The target is ribonuclease P/MRP protein subunit POP5 from sordariomyceta.

Target sequence: MVRIKERYLLVKILYPNELGNRSDLPDVVVINQPTTDQLNPAGILRAIRAEVANLFGDYGSGLIEGGNLGVKYFSQATSTFILRISRSSYRLVWAALTFMNSVPVKNGKPCVFRVVHQHVR

Starting antibody Fv, numbered sequentially along each chain: VH: QVQLVQSGAEVKKPGASVKVSCKASGYTSTLNLDHWVRQAPGQGLEWMGYILLLVDFTKYAQNFQDRVTMTRDTSISTAYMELSRLRSDDTAVYYCARLDIRLKTRGLDYWGQGTTVTVSS VL: DIVMSQSPSSLSASVGDRVTITCKSSQSLDYTYYNRSSLAWYQQKPGKSPKLLIYWGSTRASGVPDRFSGSGSGTDFTLTISSLQPEDFATYYCQQLNGGSTFGQGTKLEIK

Predicted complex (target, then binder):
């Protein structure tokens, strides 16, 4: 039974500003380093909601309220998370991730939130 | 390297409508907010609204809500602003300006040359 | 809509002077998780389109001389020009970009 079309975004937190800081490590290790233990699923959601509200106001905030946006998976060690998003709002969330340029914690490192894969259900 | 080129000057009578175009040349992206800003002679900048080119999402300034329509034609990289029920105090230079989400600047990096609209009785 | 108030409305100064322009918003422009504000500054010369100077409250846009600096947070923001040059005589606008947008009334900077 198909009731609601959803998007699952696989998001990688990348650290391109860290390249060149460790000549003793391969670039792929540096850019893909683990994220801070201060980051968690709730913090990811709050940051995304704040960015959507800043970009799109109350309209955007309404689209991602409650169960319309969730974190299905988070790994600090691999700096990876999966978002479950409604079909109507996933493009707004993708735009928000593009604008996010540091880990959303106090004194968070510069980073990029790259959508690596999209899965439609 | 984006240039925004607007349509030419218009002279209108009160009660008419005007539709100004803004064509992006060079590189284009669907992750853009195209803003419309006007400036009456000798006056400051007045924000009218924006359109997100990726989806048909618009936000209008409150005082234009019932008279303005912003649209797009992505096949020709062009945004439009239409202002209806023109009055003499709508005489102004109308600008399109672009927030390119990929540049990660929270400001209007690119501006069109302006389109002079004169509403005379 | 968030109201933006700029002061002064006009300012006379000489080449080499340090000037400050202030901008106040009716609501905070800060993010909780990022230490920056949805506030931009523009320069406009007569007959020309505005030019972005500062975004995120304090970040200089590409190609903007470092004599221009932005500061402030919450509801209070300042644009500073540390040593005026002849090309800096223009009108300056602040802009909030929280959800929608609003411009300040502008500050005309004139040569003394």
């Amino acid at each position: 039974m198909v009731r609601i079309k959803e998007r699952y975004l696989l998001v990688k937190i990348l650290y391109p500003n860290e390249l060149g800081n460790r000549s003793d490590l391969p670039d792929v290790v540096v850019i893909n380093q683990p994220t801070t233990d201060q980051l968690n699923p709730a913090g990811i959601l709050r940051a995304i909601r704040a960015e959507v509200a800043n970009l799109f106001g109350d309209y955007g905030s309404g689209l991602i309220e409650g169960g319309n946006l969730g974190v299905k998976y988070f790994s600090q060690a691999t700096s990876t998370f999966i978002l479950r998003i409604s079909r109507s709002s996933y493009r707004l969330v993708w735009a928000a991730l593009t604008f996010m340029n540091s880990v959303p914690v106090k004194n968070g490192k510069p980073c990029v939130f790259r959508v690596v894969h999209q899965h439609v259900r | 390297q984006v240039q925004l080129v607007q349509s030419g000057a218009e002279v209108k009578k009160p009660g008419a409508s005007v539709k100004v175009s803004c064509k992006a040349s060079g590189y284009t992206s669907t992750l853009n907010l195209d803003h419309w800003v006007r400036q009456a002679p000798g006056q400051g900048l007045e924000w009218m609204g924006y359109i997100l080119l990726l989806v048909d999402f618009t936000k209008y300034a409150q005082n234009f809500q019932d008279r303005v329509t912003m649209t797009r034609d992505t096949s020709i990289s062009t945004a439009y602003m239409e202002l209806s029920r023109l009055r003499s105090d709508d005489t102004a230079v109308y600008y399109c300006a672009r927030l390119d989400i990929r540049l990660k600047t929270r400001g209007l990096d690119y501006w069109g040359q302006g389109t002079t609209v004169t509403v005379s009785s | 809509d968030i109201v933006m108030s700029q002061s002064p409305s006009s300012l006379s100064a000489s080449v080499g002077d340090r000037v400050t322009i202030t901008c106040k918003s009716s609501q905070s422009l800060d993010y909780t998780y990022y230490n920056r504000s949805s506030l931009a500054w523009y320069q406009q010369k007569p007959g020309k389109s505005p030019k972005l100077l500062i975004y995120w409250g304090s970040t200089r846009a590409s190609g903007v001389p470092d004599r221009f600096s932005g500061s402030g947070s919450g509801t209070d923001f300042t644009l500073t020009i540390s040593s005026l040059q002849p090309e800096d005589f223009a009108t300056y606008y602040c802009q909030q970009l929280n959800g929608g947008s609003t411009f300040g009334q502008g500050t005309k900077l004139e040569i003394k």

The structures and binding effects described here may be plausible, but all are computed rather than measured.

The first candidate carries light-chain Tyr33Trp, Ser38Gly and Gly99Asp. In CDR-L1, Tyr33 hydrogen-bonds to target Arg46 and lies against Ala47 and Pro104, while Ser38 and the backbone of Gly99 in CDR-L3 hydrogen-bond to target Asn54. The set is predicted to weaken binding greatly, so the starting antibody remains the working design. No reliable pose emerges, though disturbed bonding around target Asn54 is a plausible cause.

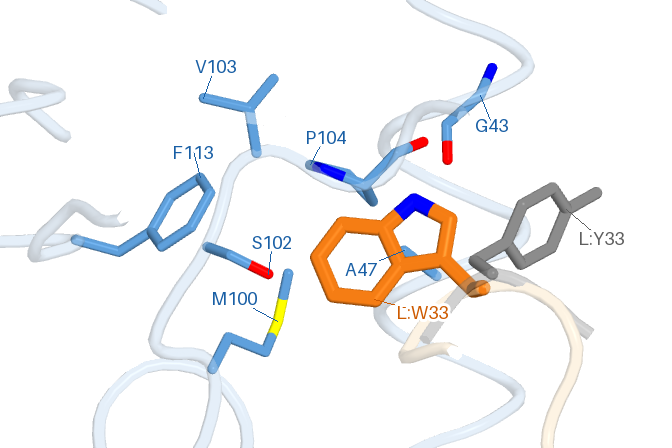
Light-chain Tyr33Trp overlaid on the earlier pose, with the old side chain gray, the new one orange and target residues, including Ala47 and Pro104, blue. These views use one predicted model apiece and draw its polar contacts as dashes; only those that persist from model to model count as bonds in the text.

Next, heavy-chain Ile101Val comes with light-chain Arg36Asn and Asn98His. The isoleucine, in CDR-H3, rests on target Thr98 and Phe99; the arginine only grazes target Asn101, and the asparagine Ala53 and Asn54. This candidate is predicted to bind more weakly. Its placement is uncertain, but the shorter valine may cover less hydrophobic surface.

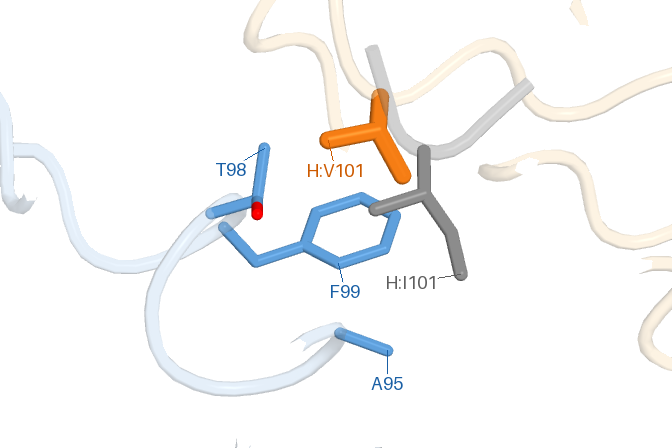
Heavy-chain Ile101Val beside target Ala95, Thr98 and Phe99.

Heavy-chain Phe57Met, Thr105Leu and Arg106Thr follow. Phe57 in CDR-H2 meets target Phe56 and Tyr59. In CDR-H3, Thr105 brushes target Phe99, while Arg106 hydrogen-bonds to target Asn54 and leans on Leu55 and Phe99. The mutations are predicted to impair binding severely. The new contacts are unresolved; losing an aromatic ring beside the target's aromatics could contribute.

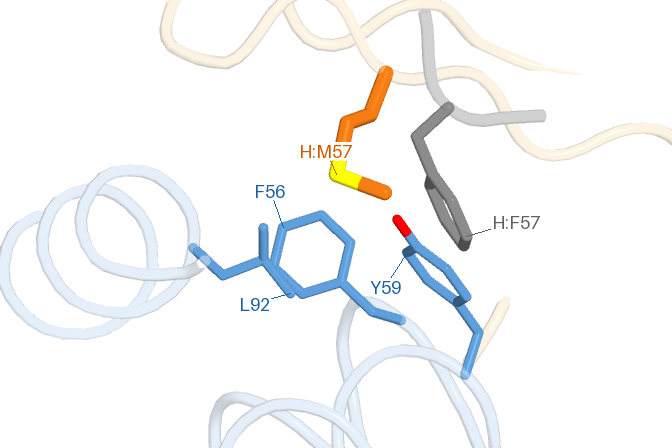
Heavy-chain Phe57Met with target Phe56, Tyr59 and Leu92.

Another candidate pairs heavy-chain Leu52Lys with light-chain Tyr31Phe. The CDR-H2 leucine touches target Phe56, and the CDR-L1 tyrosine lies along target Glu51 and Asn54, hydrogen-bonding to the latter. The pair is predicted to weaken binding. Without a dependable structure, either the charge at a hydrophobic contact or the missing hydroxyl could be responsible.

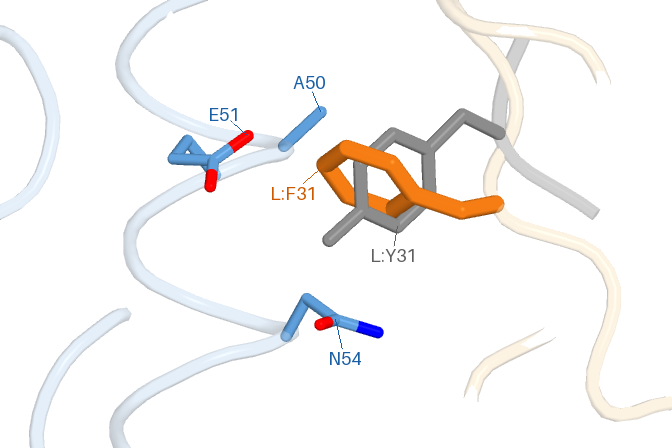
Light-chain Tyr31Phe near target Ala50, Glu51 and Asn54.

Heavy-chain Ile101Val, Lys104Gln and Arg106Ser all fall in CDR-H3. Ile101 and Arg106 both contact target Phe99, and Lys104 skims target Thr98 through Asn101 and Val112. Weaker binding is predicted, and the complex cannot be modelled with confidence. Trimming several side chains together may leave target Phe99 poorly covered.

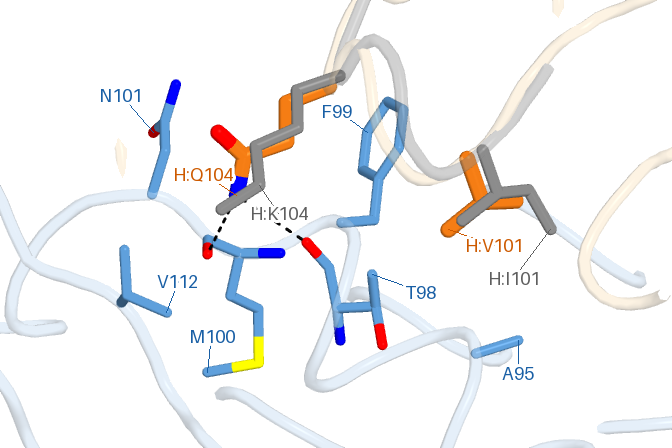
Heavy-chain Lys104Gln and Ile101Val around target Thr98, Phe99, Met100 and Asn101.

In CDR-L1, light-chain Tyr34Arg is combined with Ser38Asn. Tyr34 sits against target Met100 and Ser102 and hydrogen-bonds to the Ser102 backbone; Ser38 bonds to target Asn54. This candidate is predicted to bind far more weakly. Its geometry is unsettled, but the larger asparagine might fit poorly where serine reaches the target.

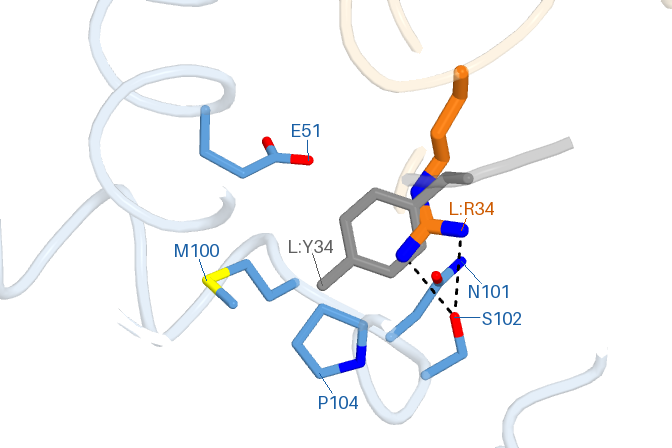
Light-chain Tyr34Arg with target Met100, Asn101 and Ser102.

Heavy-chain Leu54Tyr and Val55Asp replace CDR-H2 residues that flank target Arg91, while light-chain Tyr31Asn removes the ring lying on target Glu51 and Asn54. Together they are predicted to impair binding. No trustworthy pose shows whether the aspartate pairs with the arginine, and lost nonpolar contact may outweigh any such attraction.

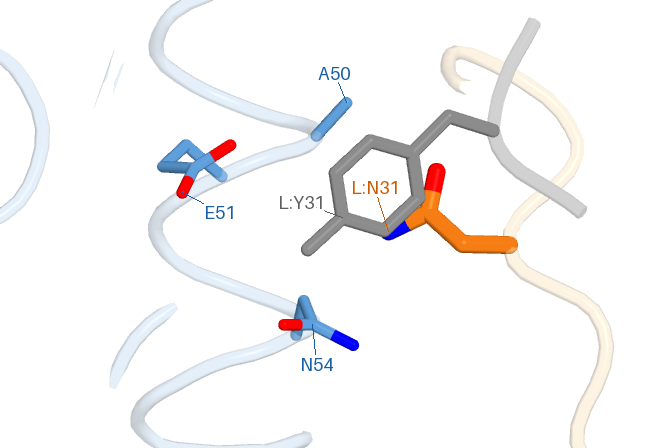
Light-chain Tyr31Asn beside target Ala50, Glu51 and Asn54.

Then come heavy-chain Leu52Thr and Phe57Leu with light-chain Leu97Arg. Both heavy-chain residues contact target Phe56, the phenylalanine also reaching Tyr59, and the CDR-L3 leucine just brushes target Asn54. The combination is predicted to weaken binding. Smaller side chains around target Phe56 offer a possible reason, although the model gives no firm arrangement.

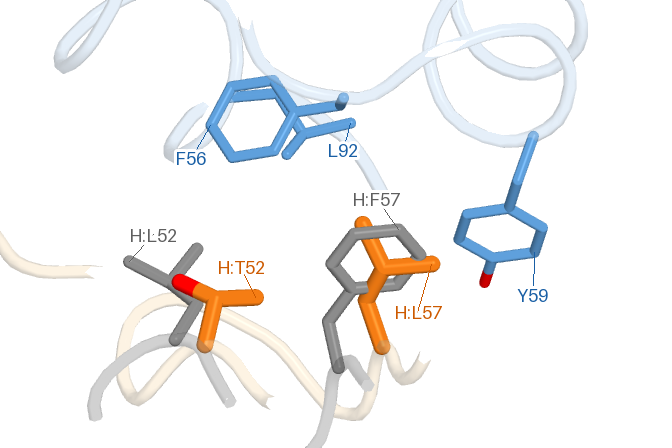
Heavy-chain Phe57Leu and Leu52Thr with target Phe56, Tyr59 and Leu92.

Light-chain Tyr33Leu and Tyr34Lys replace neighbouring rings, the first touching target Arg46, Ala47 and Pro104, the second Met100 and Ser102. Much weaker binding is predicted, with no reliable pose. At this stage the interface may depend on those rings to hold CDR-L1 against the target.

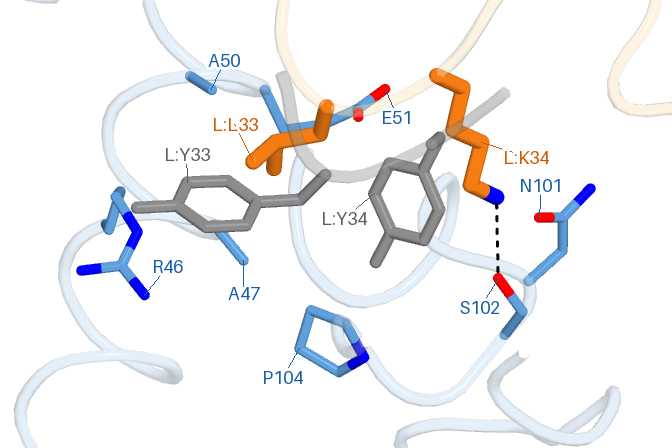
Light-chain Tyr33Leu and Tyr34Lys near target Arg46, Ala47, Ser102 and Pro104.

Heavy-chain Phe57Ser and Ile101Leu arrive with light-chain Arg36Ile. The phenylalanine contacts target Phe56 and Tyr59, the isoleucine Thr98 and Phe99, and the arginine, marginally, Asn101. These mutations are predicted to impair binding sharply. The pose is doubtful, but serine would leave much of the target's aromatic patch uncovered.

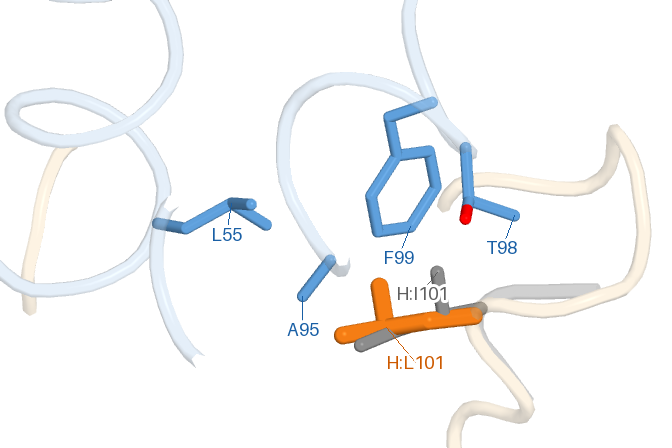
Heavy-chain Ile101Leu overlaid on the earlier pose, with target Leu55, Ala95, Thr98 and Phe99.

Heavy-chain Arg106Leu is tried alongside light-chain Asn35Gly and Leu97Asn. The arginine engages target Asn54, Leu55 and Phe99; light-chain Asn35 has no consistent partner, and Leu97 grazes target Asn54. The candidate is predicted to bind much more weakly. No dependable contacts are available to explain why.

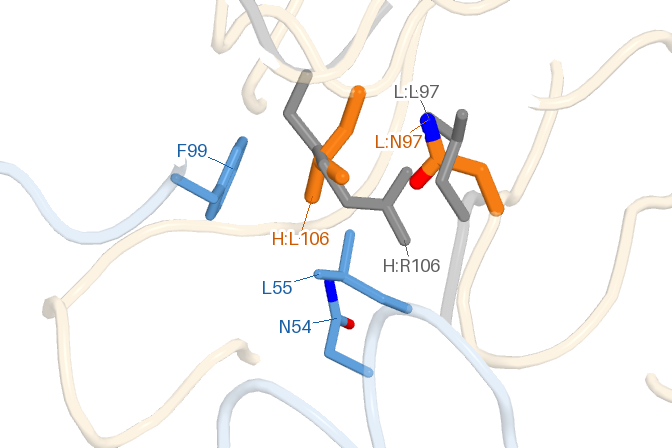
Heavy-chain Arg106Leu and light-chain Leu97Asn with target Asn54, Leu55 and Phe99.

The next candidate combines heavy-chain Leu33Phe and Arg106Gly with light-chain Tyr33Leu. The CDR-H1 leucine scarcely reaches target Phe56, whereas the arginine and tyrosine hydrogen-bond to target Asn54 and Arg46, respectively. The set is predicted to strengthen binding greatly and becomes the working design.

Heavy-chain Phe33 now presses against target Leu55 and Phe56, and light-chain Leu33 meets target Ala47 and Ala50. In the heavy chain, Gly106 only skims target Phe99, Leu99 loses contact with that ring, and Lys104 gains a hydrogen bond to the target Met100 backbone. Better hydrophobic coverage, perhaps with a more adaptable CDR-H3, seems to outweigh the lost bonds, though no mutation can be credited alone.

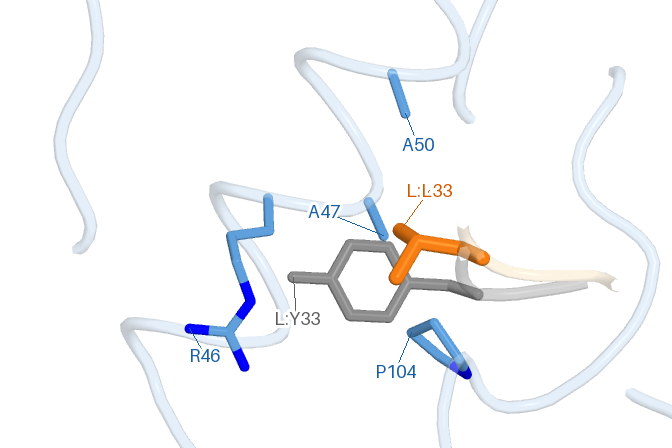
Light-chain Tyr33Leu beside target Arg46, Ala47, Ala50 and Pro104.

On this background come heavy-chain Leu31His and light-chain Thr32Asp and Tyr34Lys. The CDR-H1 leucine lightly touches target Thr98, and the threonine Ala50; the tyrosine covers target Met100, Ser102 and Pro104 and bonds to the Ser102 backbone. Predicted binding is essentially unchanged, and the mutations are not kept. Neither histidine nor aspartate finds a steady partner, and lysine merely grazes target Asn101 and Ser102, suggesting that the tyrosine is now dispensable.

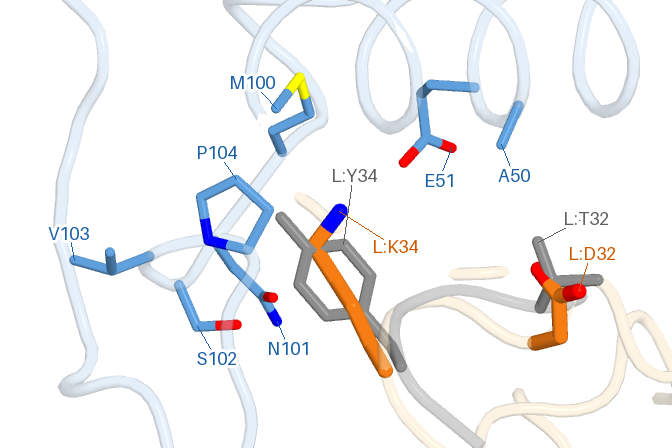
Light-chain Tyr34Lys and Thr32Asp near target Ala50, Asn101 and Ser102.

Heavy-chain Ile101Leu is now paired with light-chain Asn98Ser. The isoleucine lies on target Ala95, Thr98 and Phe99, while the asparagine makes no lasting contact. The pair is predicted to improve binding and is carried forward. Leucine keeps those contacts and adds target Leu55, and heavy-chain Leu99 regains target Phe99. In the light chain, Ser98 brushes target Asn54, while Leu33 and Tyr34 lose target Ala50 and Pro104, respectively. Leucine's shape may bridge the target helices better, in which case its earlier setback would reflect the accompanying mutations or background.

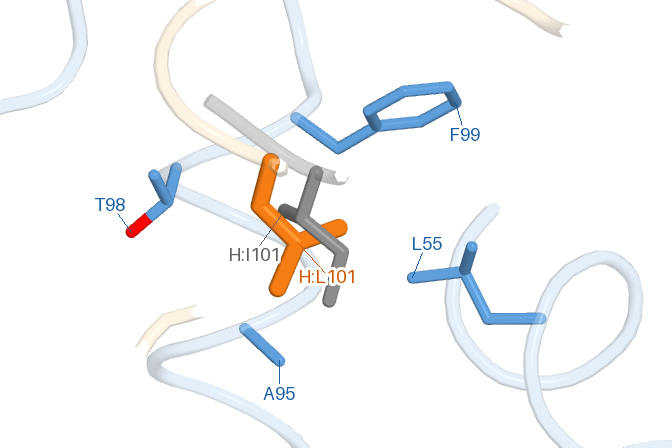
Heavy-chain Ile101Leu among target Leu55, Ala95, Thr98 and Phe99.

Heavy-chain Leu31His and light-chain Tyr34Lys return, this time with heavy-chain Val55Ser. The leucine skims target Thr98, the valine touches Arg91, and the tyrosine lies on target Met100 and Ser102, bonding to the Asn101 and Ser102 backbone. This candidate is predicted to bind more tightly and becomes the working design.

Heavy-chain His31 settles against target Trp94 and Thr98, Ser55 retains target Arg91, and light-chain Lys34 hydrogen-bonds to target Asn101 and Ser102. Heavy-chain Leu52 and Leu54 both gain target Ala95, the latter also reaching Trp94, while the light chain gives up some packing at target Glu51, Phe99 and Pro104. Since the same histidine and lysine made little contact before, their fit probably depends on the surrounding residues.

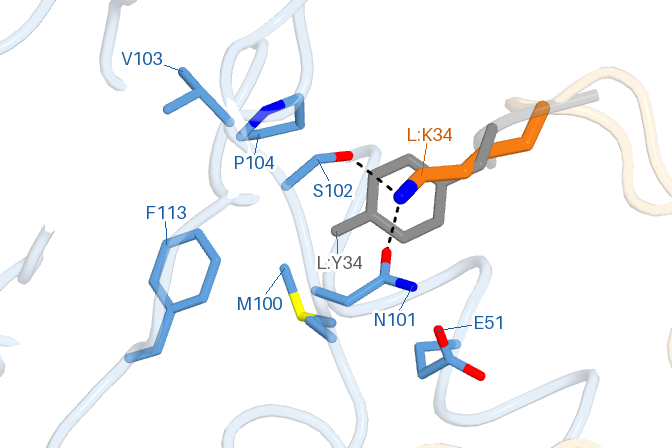
Light-chain Tyr34Lys with target Met100, Asn101, Ser102 and Pro104.

Heavy-chain Leu52Ser and Ser55Ala are tested with light-chain Lys34Ser. The leucine contacts target Phe56 and Ala95, the serine Arg91, and the lysine bonds to target Asn101 and Ser102. The set is predicted to weaken binding and is dropped. Heavy-chain Ala55 reaches target Phe56, Arg91 and Leu92, but Ser52 hardly meets target Phe56, and light-chain Ser34 disengages. Heavy-chain Leu54 and Phe57 also lose target Arg91 and Leu92, respectively. The new serines are probably too short to replace what was removed.

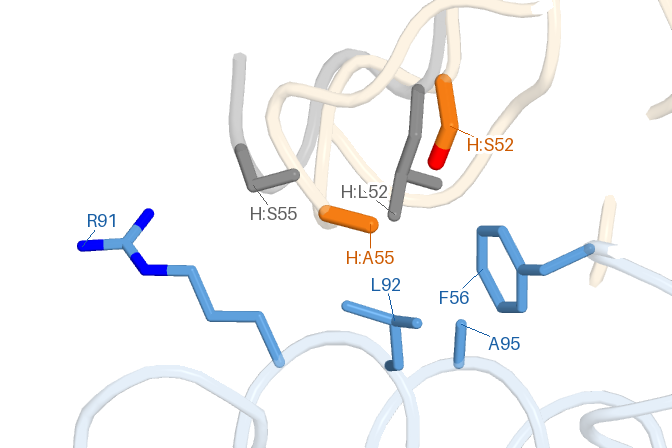
Heavy-chain Ser55Ala and Leu52Ser near target Phe56, Arg91, Leu92 and Ala95.

Heavy-chain Phe57His and Leu101Tyr come with light-chain Lys34Ala. The phenylalanine touches target Phe56, Tyr59 and Leu92; the leucine spans target Leu55, Ala95, Thr98 and Phe99; and the lysine bonds to target Asn101 and Ser102. The mutations are predicted to impair binding greatly, so the working design stands. Histidine loses target Leu92, tyrosine loses target Leu55, and alanine has no stable contact. Although light-chain Trp56 gains target Phe99, heavy-chain His31 leaves target Trp94 and Thr98, and Leu52 leaves target Ala95. The bulky tyrosine may hold the heavy chain away from that helix, compounding the lost hydrogen bonds.

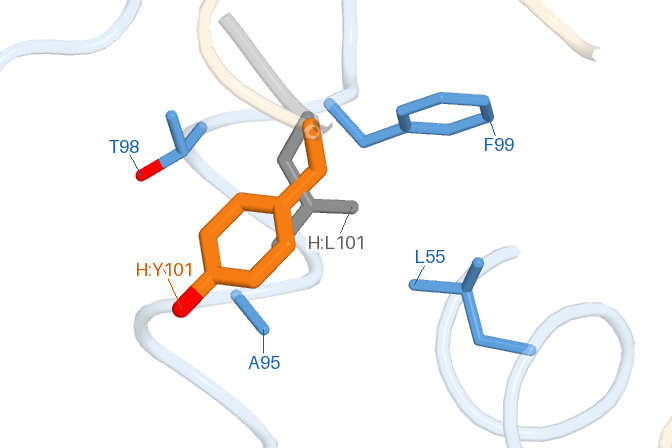
Heavy-chain Leu101Tyr with target Leu55, Ala95, Thr98 and Phe99.

The best design overall carries heavy-chain Leu31His, Leu33Phe, Val55Ser, Ile101Leu and Arg106Gly, with light-chain Tyr33Leu, Tyr34Lys and Asn98Ser. It is predicted to bind far more tightly than the start, through a confidently modelled interface.

Final sequence: VH: QVQLVQSGAEVKKPGASVKVSCKASGYTSTHNFDHWVRQAPGQGLEWMGYILLLSDFTKYAQNFQDRVTMTRDTSISTAYMELSRLRSDDTAVYYCARLDLRLKTGGLDYWGQGTTVTVSS VL: DIVMSQSPSSLSASVGDRVTITCKSSQSLDYTLKNRSSLAWYQQKPGKSPKLLIYWGSTRASGVPDRFSGSGSGTDFTLTISSLQPEDFATYYCQQLSGGSTFGQGTKLEIK

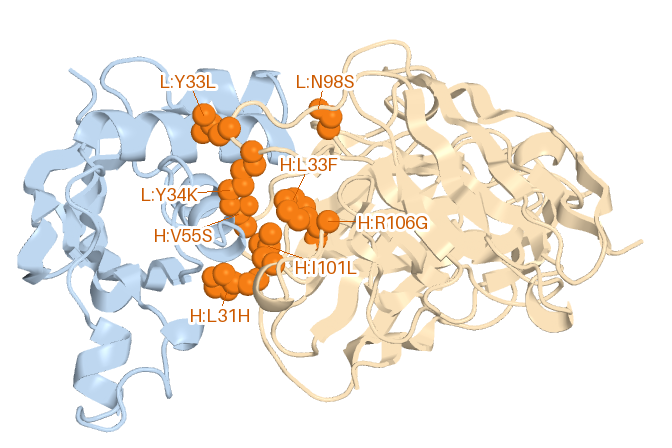
The whole final complex, with the target pale blue, the antibody pale orange and side chains that differ from the start as orange spheres.

The predictions favor a binder that covers the target's helical patch of Leu55, Phe56, Tyr59, Ala95 and Phe99 with well-fitted hydrophobic side chains. On the heavy chain, that means phenylalanine at 33 and 57 and leucine at 52, 54, 99 and 101. Around them, heavy-chain His31 meets target Trp94, Tyr50 and Lys104 bond to target backbone, and small residues are accommodated at 55 and 106.

On the light chain, the predictions favor keeping Tyr31, Ser38 and Gly99 around target Glu51 and Asn54, a nonpolar contact from position 33, and a hydrogen-bond donor at 34 long enough to reach target Asn101 and Ser102. They disfavor small or charged residues at heavy-chain 52, replacing the phenylalanine at 57, and valine or tyrosine at 101, along with short side chains at light-chain 34. Each preference is inferred from combined mutations and may shift with the rest of the interface.